# Nanobody substitutions against pistil-specific extensin-like protein

Target, pistil-specific extensin-like protein from Mesangiospermae (possibly a single domain): PPTPTLPPRSFVAVQGVVYCKSCKYVGIPTLLGASPLSGAVVELKCKSSKIKEVLLTTTDKHGYFFVMAPKTVTSYGAHKCRISLVSSRLKKCKKATNLNFGAVGSPLFNPVPLTIGKLPYLIYSVGPFAFEAEKKCYPY

Starting nanobody, numbered sequentially along the chain: QVQLQESGGGLVQAGGSLRLSCAASGNTDSIYAVGWYRQAPGKEREFVAAIFGERYTYYADSVKGRFTISRDNAKNTVYLQMNSLKPEDTAVYYCASLLGRYWGQGTQVTVSS

Predicted structure:
């Protein structure tokens, strides 16, 4: 009988977008009125039984981040990885929300293949994520 | 509900240049991660170039040095500048949002010898 073949291993990268929610919607899972959040810190954490791989990155001026995992992490281990919110530099928008699991840690979704520097990568997506204000605001 | 529309394809002689455009309508975040792919008749679709965010660009080895990907955020458009075109670059070229996971309709590029 034929032996099953395994898919080829790929290296891992992750992308996503982070927003600052409108203070009108504190506690409500909506991005209505939200703006991109520059300088938000996110972490990629990938676990083994004894060793954690942790990498920090920040969002650009459009709230977008792209992070390449260490080469020790392959597509077969991607299920052990999580992306989570760490901090925001914007004083009015410092409370992490759990939109799309950003506070507790999001699994990686929907990979697309891409060769980077002759190495095979799968580019996973997460989010969007959001921070919000500590207290709801009112328009008057 | 994002739509991607490629344009700029056509017939060009070997050694020539073309600039492809991938214009997004709807969600403006759709152009932050864009890939260009191509498919020649009888062949599998293959990666050409990608742009992620402000500064990460990647190219297939077969086009490196000849093609340049760029983005104009004000126009919600990603470009593929193709220089020193060769007959083997003949294909339908597709753009894809790598963040939103949707494809354009494709634009034909034909390079004659």
């Amino acid at each position: 009988p034929p032996t099953p073949t395994l898919p080829p291993r790929s290296f891992v990268a992750v992308q996503g977008v982070v927003y600052c929610k409108s203070c009108k919607y504190v506690g409500i899972p909506t991005l209505l009125g939200a703006s991109p959040l520059s300088g938000a810190v996110v972490e990629l954490k990938c676990k083994s039984s004894k060793i954690k791989e942790v990498l920090l990155t920040t969002t650009d001026k459009h709230g977008y981040f792209f992070v390449m995992a260490p080469k020790t992490v392959t597509s077969y281990g991607a299920h052990k990885c999580r992306i989570s919110l760490v901090s925001s530099r914007l004083k009015k928008c410092k409370k992490a929300t759990n939109l799309n699991f950003g506070a507790v840690g999001s699994p990686l979704f929907n990979p697309v293949p891409l060769t980077i520097g002759k190495l095979p990568y799968l580019i996973y997506s997460v989010g969007p994520f959001a921070f919000e204000a500590e207290k709801k605001c009112y328009p008057y | 509900q994002v739509q991607l529309q490629e344009s700029g394809g056509g017939l060009v002689q070997a050694g020539g240049s073309l600039r492809l455009s991938c214009a997004a309508s709807g969600n403006t975040d759709s152009i932050y991660a864009v890939g260009w792919y191509r498919q020649a008749p009888g062949k599998e679709r293959e990666f050409v170039a990608a742009i992620f965010g402000e500064r990460y660009t990647y190219y297939a080895d077969s086009v490196k040095g000849r093609f340049t990907i760029s983005r104009d955020n004000a126009k919600n458009t990603v470009y593929l500048q193709m220089n020193s075109l060769k007959p083997e670059d003949t294909a339908v070229y597709y753009c894809a949002s790598l963040l939103g996971r949707y494809w354009g309709q494709g634009t034909q590029v034909t390079v004659s010898s």

All structures and binding outcomes here are predictions, with no measurements behind them.

## Tyrosine 32 to asparagine, glutamate 54 to aspartate, leucine 98 to asparagine

This variant is a much poorer predicted binder than the starting parent and has no reliable pose. In the parent, CDR1 Tyr32 hydrogen-bonds to target His62 and packs against Tyr64, which a small amide may struggle to reproduce. CDR2 position 54 stays acidic near target Asp60, while CDR3 Leu98 binds target Gln15 through its backbone.

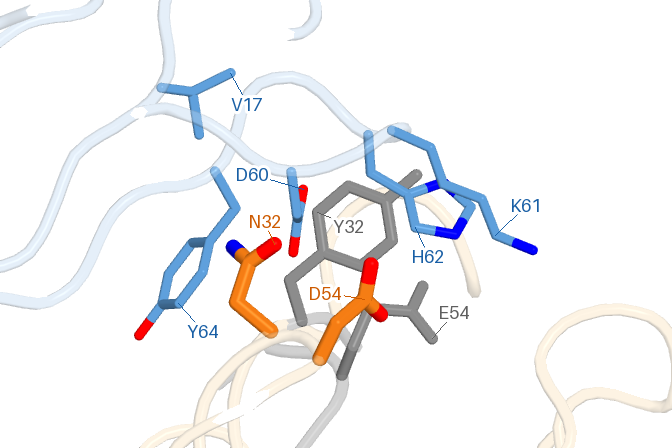
Glutamate 54 to aspartate and tyrosine 32 to asparagine near target Asp60, His62 and Tyr64, with old side chains gray, new ones orange and target residues blue. Dashes in these pictures mark polar contacts in a single prediction; the description keeps to bonds found in a majority of the models.

## Tyrosine 32 to histidine, glycine 53 to proline, leucine 99 to phenylalanine

The combination is predicted to be severely damaging, and its placement is uncertain. Histidine shrinks the ring beside target His62, proline constrains CDR2 where Gly53 grazes target Asp60 and Tyr64, and phenylalanine enlarges the CDR3 side chain resting on target Gln15. Any could be responsible.

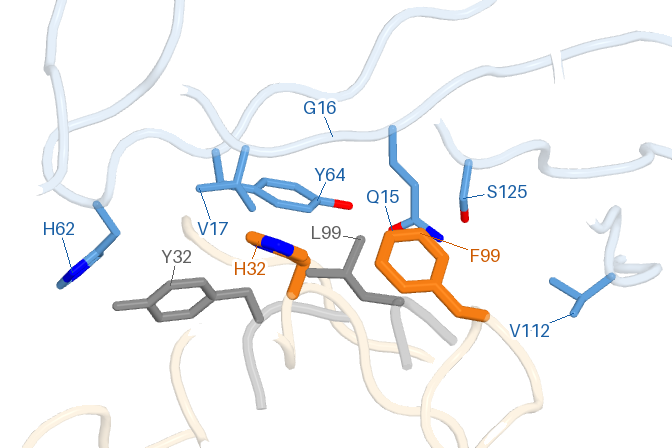
Leucine 99 to phenylalanine and tyrosine 32 to histidine, overlaid on the parent's pose near target Gln15, His62 and Tyr64.

## Alanine 50 to tyrosine, tyrosine 58 to arginine, arginine 101 to glycine

A far poorer predicted binder results, with no dependable model of the complex. The parent's CDR2 Ala50 touches target Leu114, and Tyr58 covers target Phe66, Leu114 and Ile116. Added bulk and charge may suit this hydrophobic patch badly. Glycine also removes the CDR3 side chain lying against target Asn110.

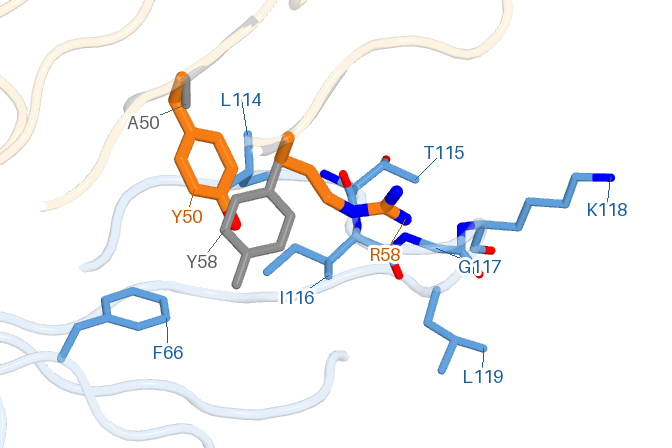
Tyrosine 58 to arginine and alanine 50 to tyrosine, overlaid on the parent's pose near target Phe66, Leu114 and Ile116.

## Alanine 33 to glycine, tyrosine 56 to phenylalanine, tyrosine 58 to proline

These substitutions are predicted to be advantageous, and the variant becomes the parent. In CDR2, Tyr56 touches target Phe66 alone, whereas Phe56 also reaches Met68 and Ile116, plausibly because a ring without a hydroxyl suits these nonpolar neighbours. Pro58 keeps only the target Ile116 contact, and CDR1 Gly33 merely brushes target Tyr64, on which alanine packs.

Elsewhere, framework Tyr37 gains a hydrogen bond to the target Pro113 backbone, and the Leu98 backbone gains one to target Ser125. The credit cannot be divided among the substitutions.

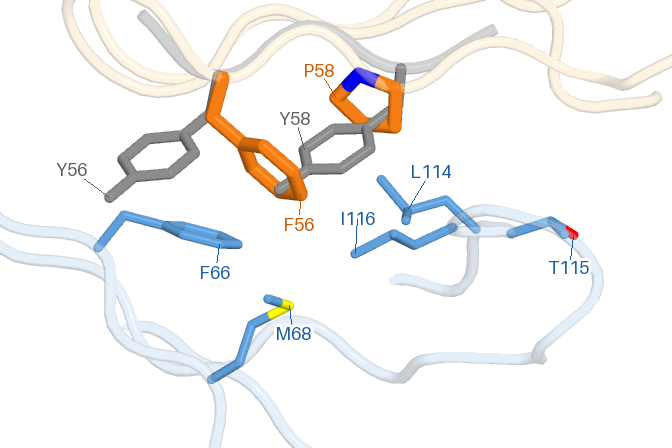
Tyrosine 58 to proline and tyrosine 56 to phenylalanine beside target Phe66, Met68 and Ile116.

## Glycine 33 to arginine, leucine 98 to phenylalanine, leucine 99 to isoleucine

Against the new parent, this is a much poorer predicted binder with an unresolved pose. Arginine may crowd the space between Gly33 and target Gln15 and Tyr64. The other substitutions reshape CDR3, where Leu98 packs on target Val112 and Leu99 on target Gln15.

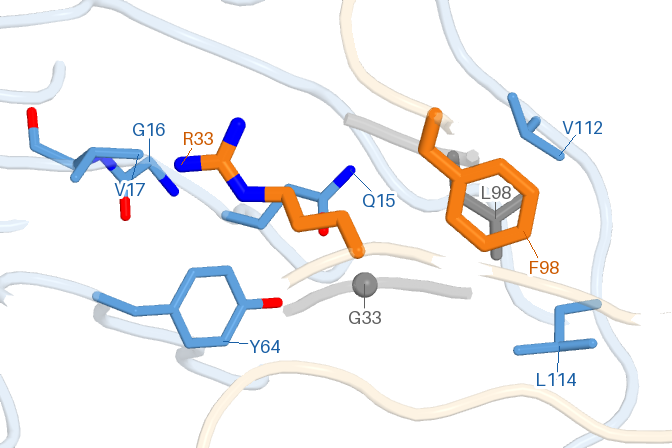
Glycine 33 to arginine and leucine 98 to phenylalanine near target Gln15, Tyr64 and Val112.

## Aspartate 29 to tryptophan, glutamate 54 to tryptophan, proline 58 to tyrosine

The set is predicted to be highly damaging, and no convincing complex emerges. Tryptophans replace CDR1 Asp29, which hydrogen-bonds to target Tyr19, and Glu54, now salt-bridged to target Lys61. Losing that charge pair may matter. Restoring Tyr58 near target Ile116 does not rescue the variant.

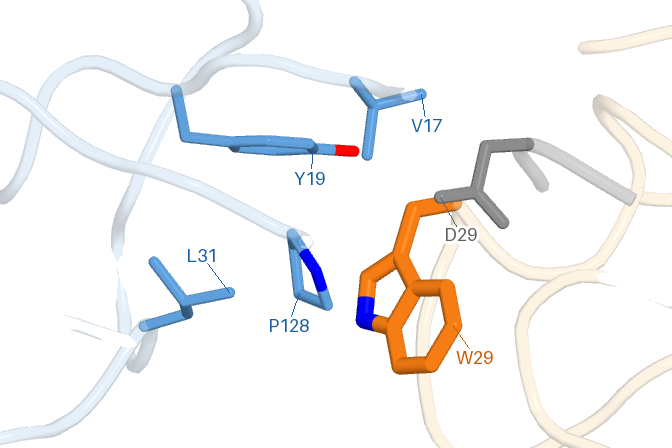
Aspartate 29 to tryptophan near target Val17, Tyr19 and Pro128.

## Glutamate 54 to tyrosine, phenylalanine 56 to leucine, arginine 101 to lysine

This variant cannot be placed reliably and is a far poorer predicted binder. Tyrosine cannot form the salt bridge to target Lys61, and leucine offers less surface to target Phe66, Met68 and Ile116. Lysine keeps Arg101's charge but may miss its hydrogen bond to target Asn110.

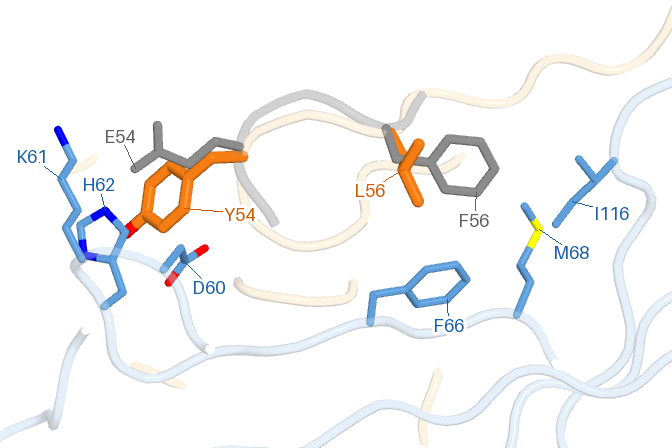
Phenylalanine 56 to leucine and glutamate 54 to tyrosine, overlaid on the parent's pose near target Lys61, Phe66 and Met68.

## Tyrosine 32 to phenylalanine, glycine 33 to leucine, phenylalanine 52 to leucine

Together these are predicted to be very damaging, leaving the pose in doubt. The parent's CDR2 Phe52 spans target Tyr64, Phe66, Leu114 and Ile123, a surface leucine may underfill. Position 32 loses the hydroxyl available to target His62, and position 33 gains bulk near target Gln15.

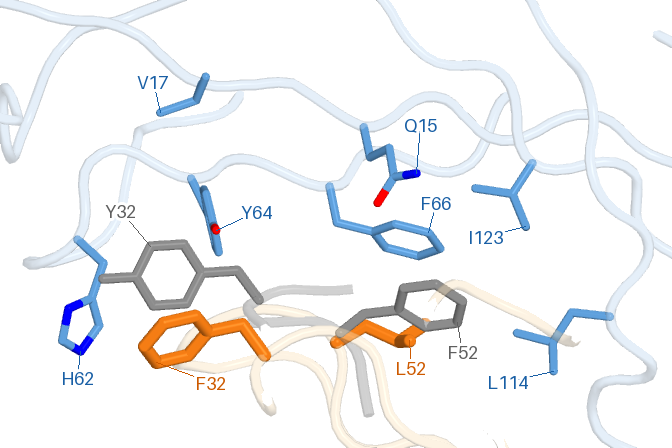
Phenylalanine 52 to leucine and tyrosine 32 to phenylalanine near target His62, Tyr64, Phe66 and Leu114.

## Aspartate 29 to tryptophan, tyrosine 32 to tryptophan, leucine 98 to valine

The result is a much poorer predicted binder without a trustworthy pose. Two bulky indoles in CDR1 may disrupt the parent's hydrogen bonds to target Tyr19 and His62, while the shorter valine may fall short of target Val112.

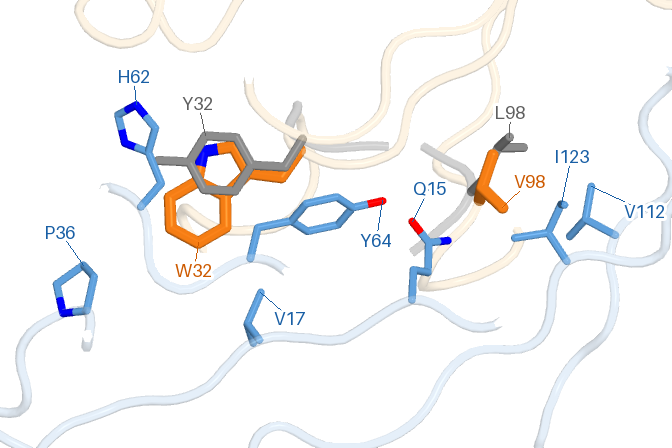
Leucine 98 to valine and tyrosine 32 to tryptophan near target His62, Tyr64 and Val112.

## Aspartate 29 to glutamate, glycine 33 to glutamine, glycine 53 to asparagine

These changes are predicted to be strongly damaging, and the binding geometry is unclear. Glutamate lengthens the acid that meets target Tyr19. Both glycines lie near target Tyr64, so replacing them could cause crowding or restrict the loops.

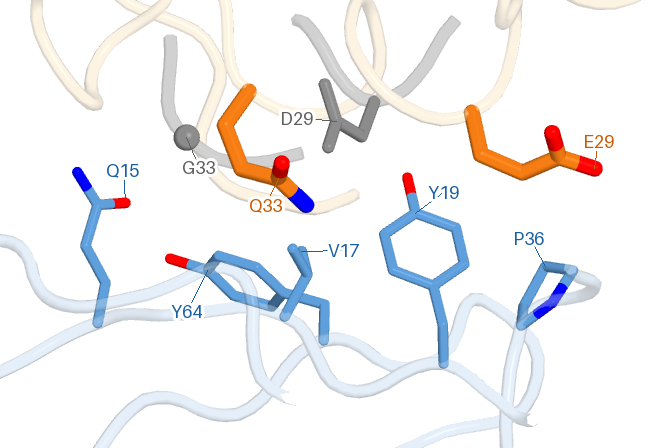
Aspartate 29 to glutamate and glycine 33 to glutamine near target Gln15, Tyr19 and Tyr64.

## Aspartate 29 to tyrosine, threonine 57 to isoleucine, leucine 99 to alanine

This variant is a far better predicted binder and takes over as parent. Tyr29 trades aspartate's contacts with target Val17 and Tyr19 for packing on Pro128, a common aromatic-proline pairing. Ala99 gives up leucine's packing on target Gln15, and its backbone hydrogen-bonds to target Asn110. CDR2 position 57 makes no lasting contact before or after.

The unchanged Tyr32 leaves target His62 and Tyr64 for the strand residues Gln15, Gly16 and Val17. The smaller Ala99 may make room for it, although no variant isolates that effect.

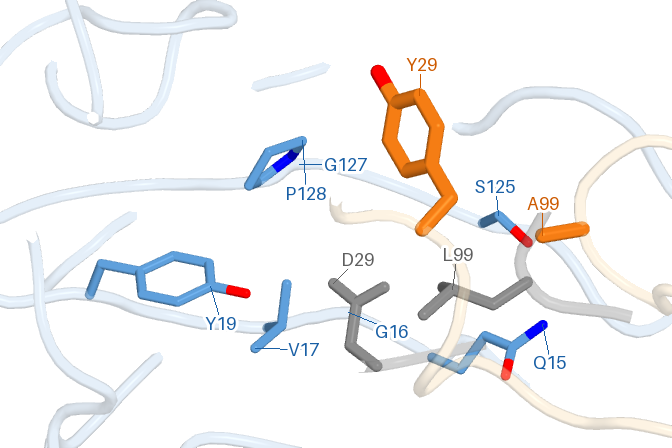
Leucine 99 to alanine and aspartate 29 to tyrosine near target Gln15, Tyr19 and Pro128.

## Tyrosine 29 to proline, glycine 33 to serine, arginine 101 to glutamine

Relative to the new parent, the trio is predicted to be heavily damaging. Pro29 loses target Pro128, though Ser33, like the Gly33 backbone, hydrogen-bonds to target Gln15. Gln101 packs on target Val112 in place of arginine's hydrogen bond to the Pro111 backbone. Tyr32 returns to target His62 and Tyr64, suggesting that its position depends on its neighbours.

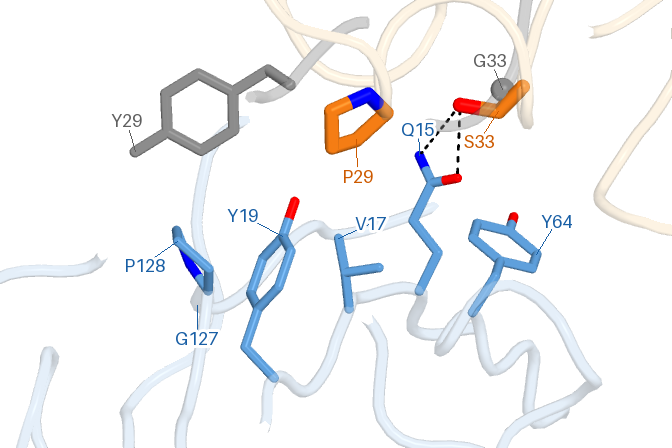
Glycine 33 to serine and tyrosine 29 to proline near target Gln15 and Pro128.

## Phenylalanine 52 to tyrosine, glutamate 54 to leucine, arginine 101 to asparagine

Here the variant is a much poorer predicted binder, and the pose shifts. Tyr52 hydrogen-bonds to the backbone of target Val17 and Val126 but abandons Phe66, Leu114 and Ile123. Leu54 exchanges the target Lys61 salt bridge for packing on His62, and Asn101 loses the target Pro111 bond. Tyr32 also leaves target Gln15, Gly16 and Ser125, so the new bonds apparently fail to offset the losses.

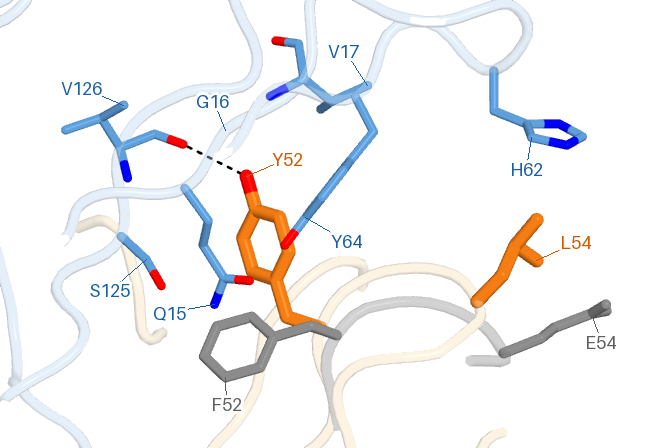
Phenylalanine 52 to tyrosine and glutamate 54 to leucine near target Val17, His62 and Val126, with the parent overlaid on the variant's pose.

## Tyrosine 29 to threonine, glycine 53 to serine, alanine 99 to tyrosine

These substitutions are predicted to be very damaging. The pose moves, and neither Thr29 nor Ser53 holds a stable contact, so the packing on target Pro128 is lost. Tyr99 replaces alanine's bond to target Asn110 with contacts to Gln15, Gly16, Val17, Ser125 and Val126. That is Tyr32's site in the parent, and Tyr32 moves to target Tyr64, suggesting that the rings compete.

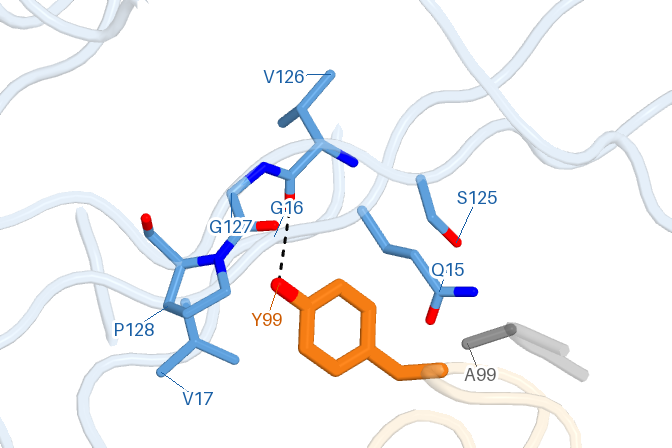
Alanine 99 to tyrosine beside target Gln15, Gly16, Val17, Ser125 and Val126.

## Isoleucine 31 to methionine, tyrosine 32 to asparagine, glycine 33 to serine

This CDR1 variant is a poorer predicted binder. Met31 loses isoleucine's packing on target Val17. Asn32 touches only target Tyr64, giving up tyrosine's broad packing and its bond to the Val126 backbone. Ser33 bonds to target Gln15 and touches Tyr64, which seemingly does not compensate.

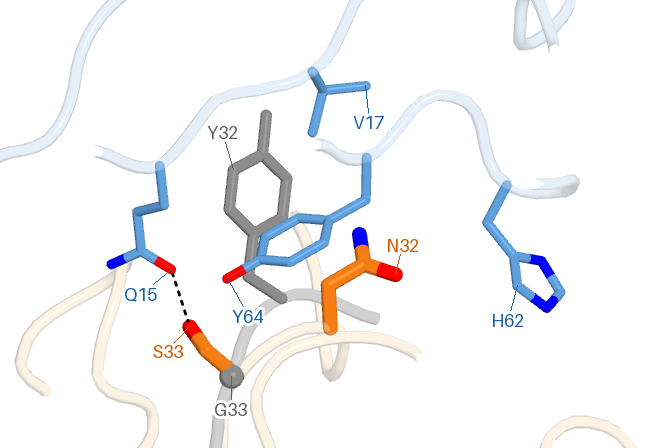
Tyrosine 32 to asparagine and glycine 33 to serine near target Gln15, Val17 and Tyr64, with the parent overlaid on the variant's pose.

## The final design

The best design carries Tyr29, Gly33, Phe56, Ile57, Pro58 and Ala99. It is a far better predicted binder than the start, with a confidently modelled interface.

Final sequence: QVQLQESGGGLVQAGGSLRLSCAASGNTYSIYGVGWYRQAPGKEREFVAAIFGERFIPYADSVKGRFTISRDNAKNTVYLQMNSLKPEDTAVYYCASLAGRYWGQGTQVTVSS

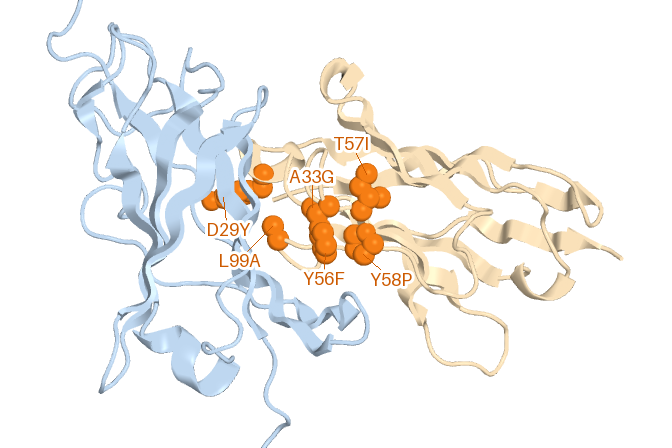
The final complex, with the target pale blue, the binder pale orange and side chains that differ from the start as orange spheres.

## What the predictions favor

The predictions favor nonpolar rings at binder positions 52 and 56, covering target Tyr64, Phe66, Met68, Leu114, Ile116 and Ile123, with framework Phe47 also on target Leu114. In CDR1, they favor Tyr29 on target Pro128, Ile31 on target Val17, and Tyr32 across target Gln15 to Val17 and Ser125. Small residues suit binder positions 33 and 99, whose backbones bond to target Gln15 and Asn110.

The favored polar pairs join binder Glu54 to target Lys61, binder Asp61 to target Lys118, binder Asn73 to target His62, and binder Arg101 to the target Pro111 backbone.

The predictions argue against enlarging binder positions 33, 53 or 99 and against replacing Tyr32, Phe52, Glu54 or Arg101. Because every variant combines substitutions, these preferences are inferences about individual positions.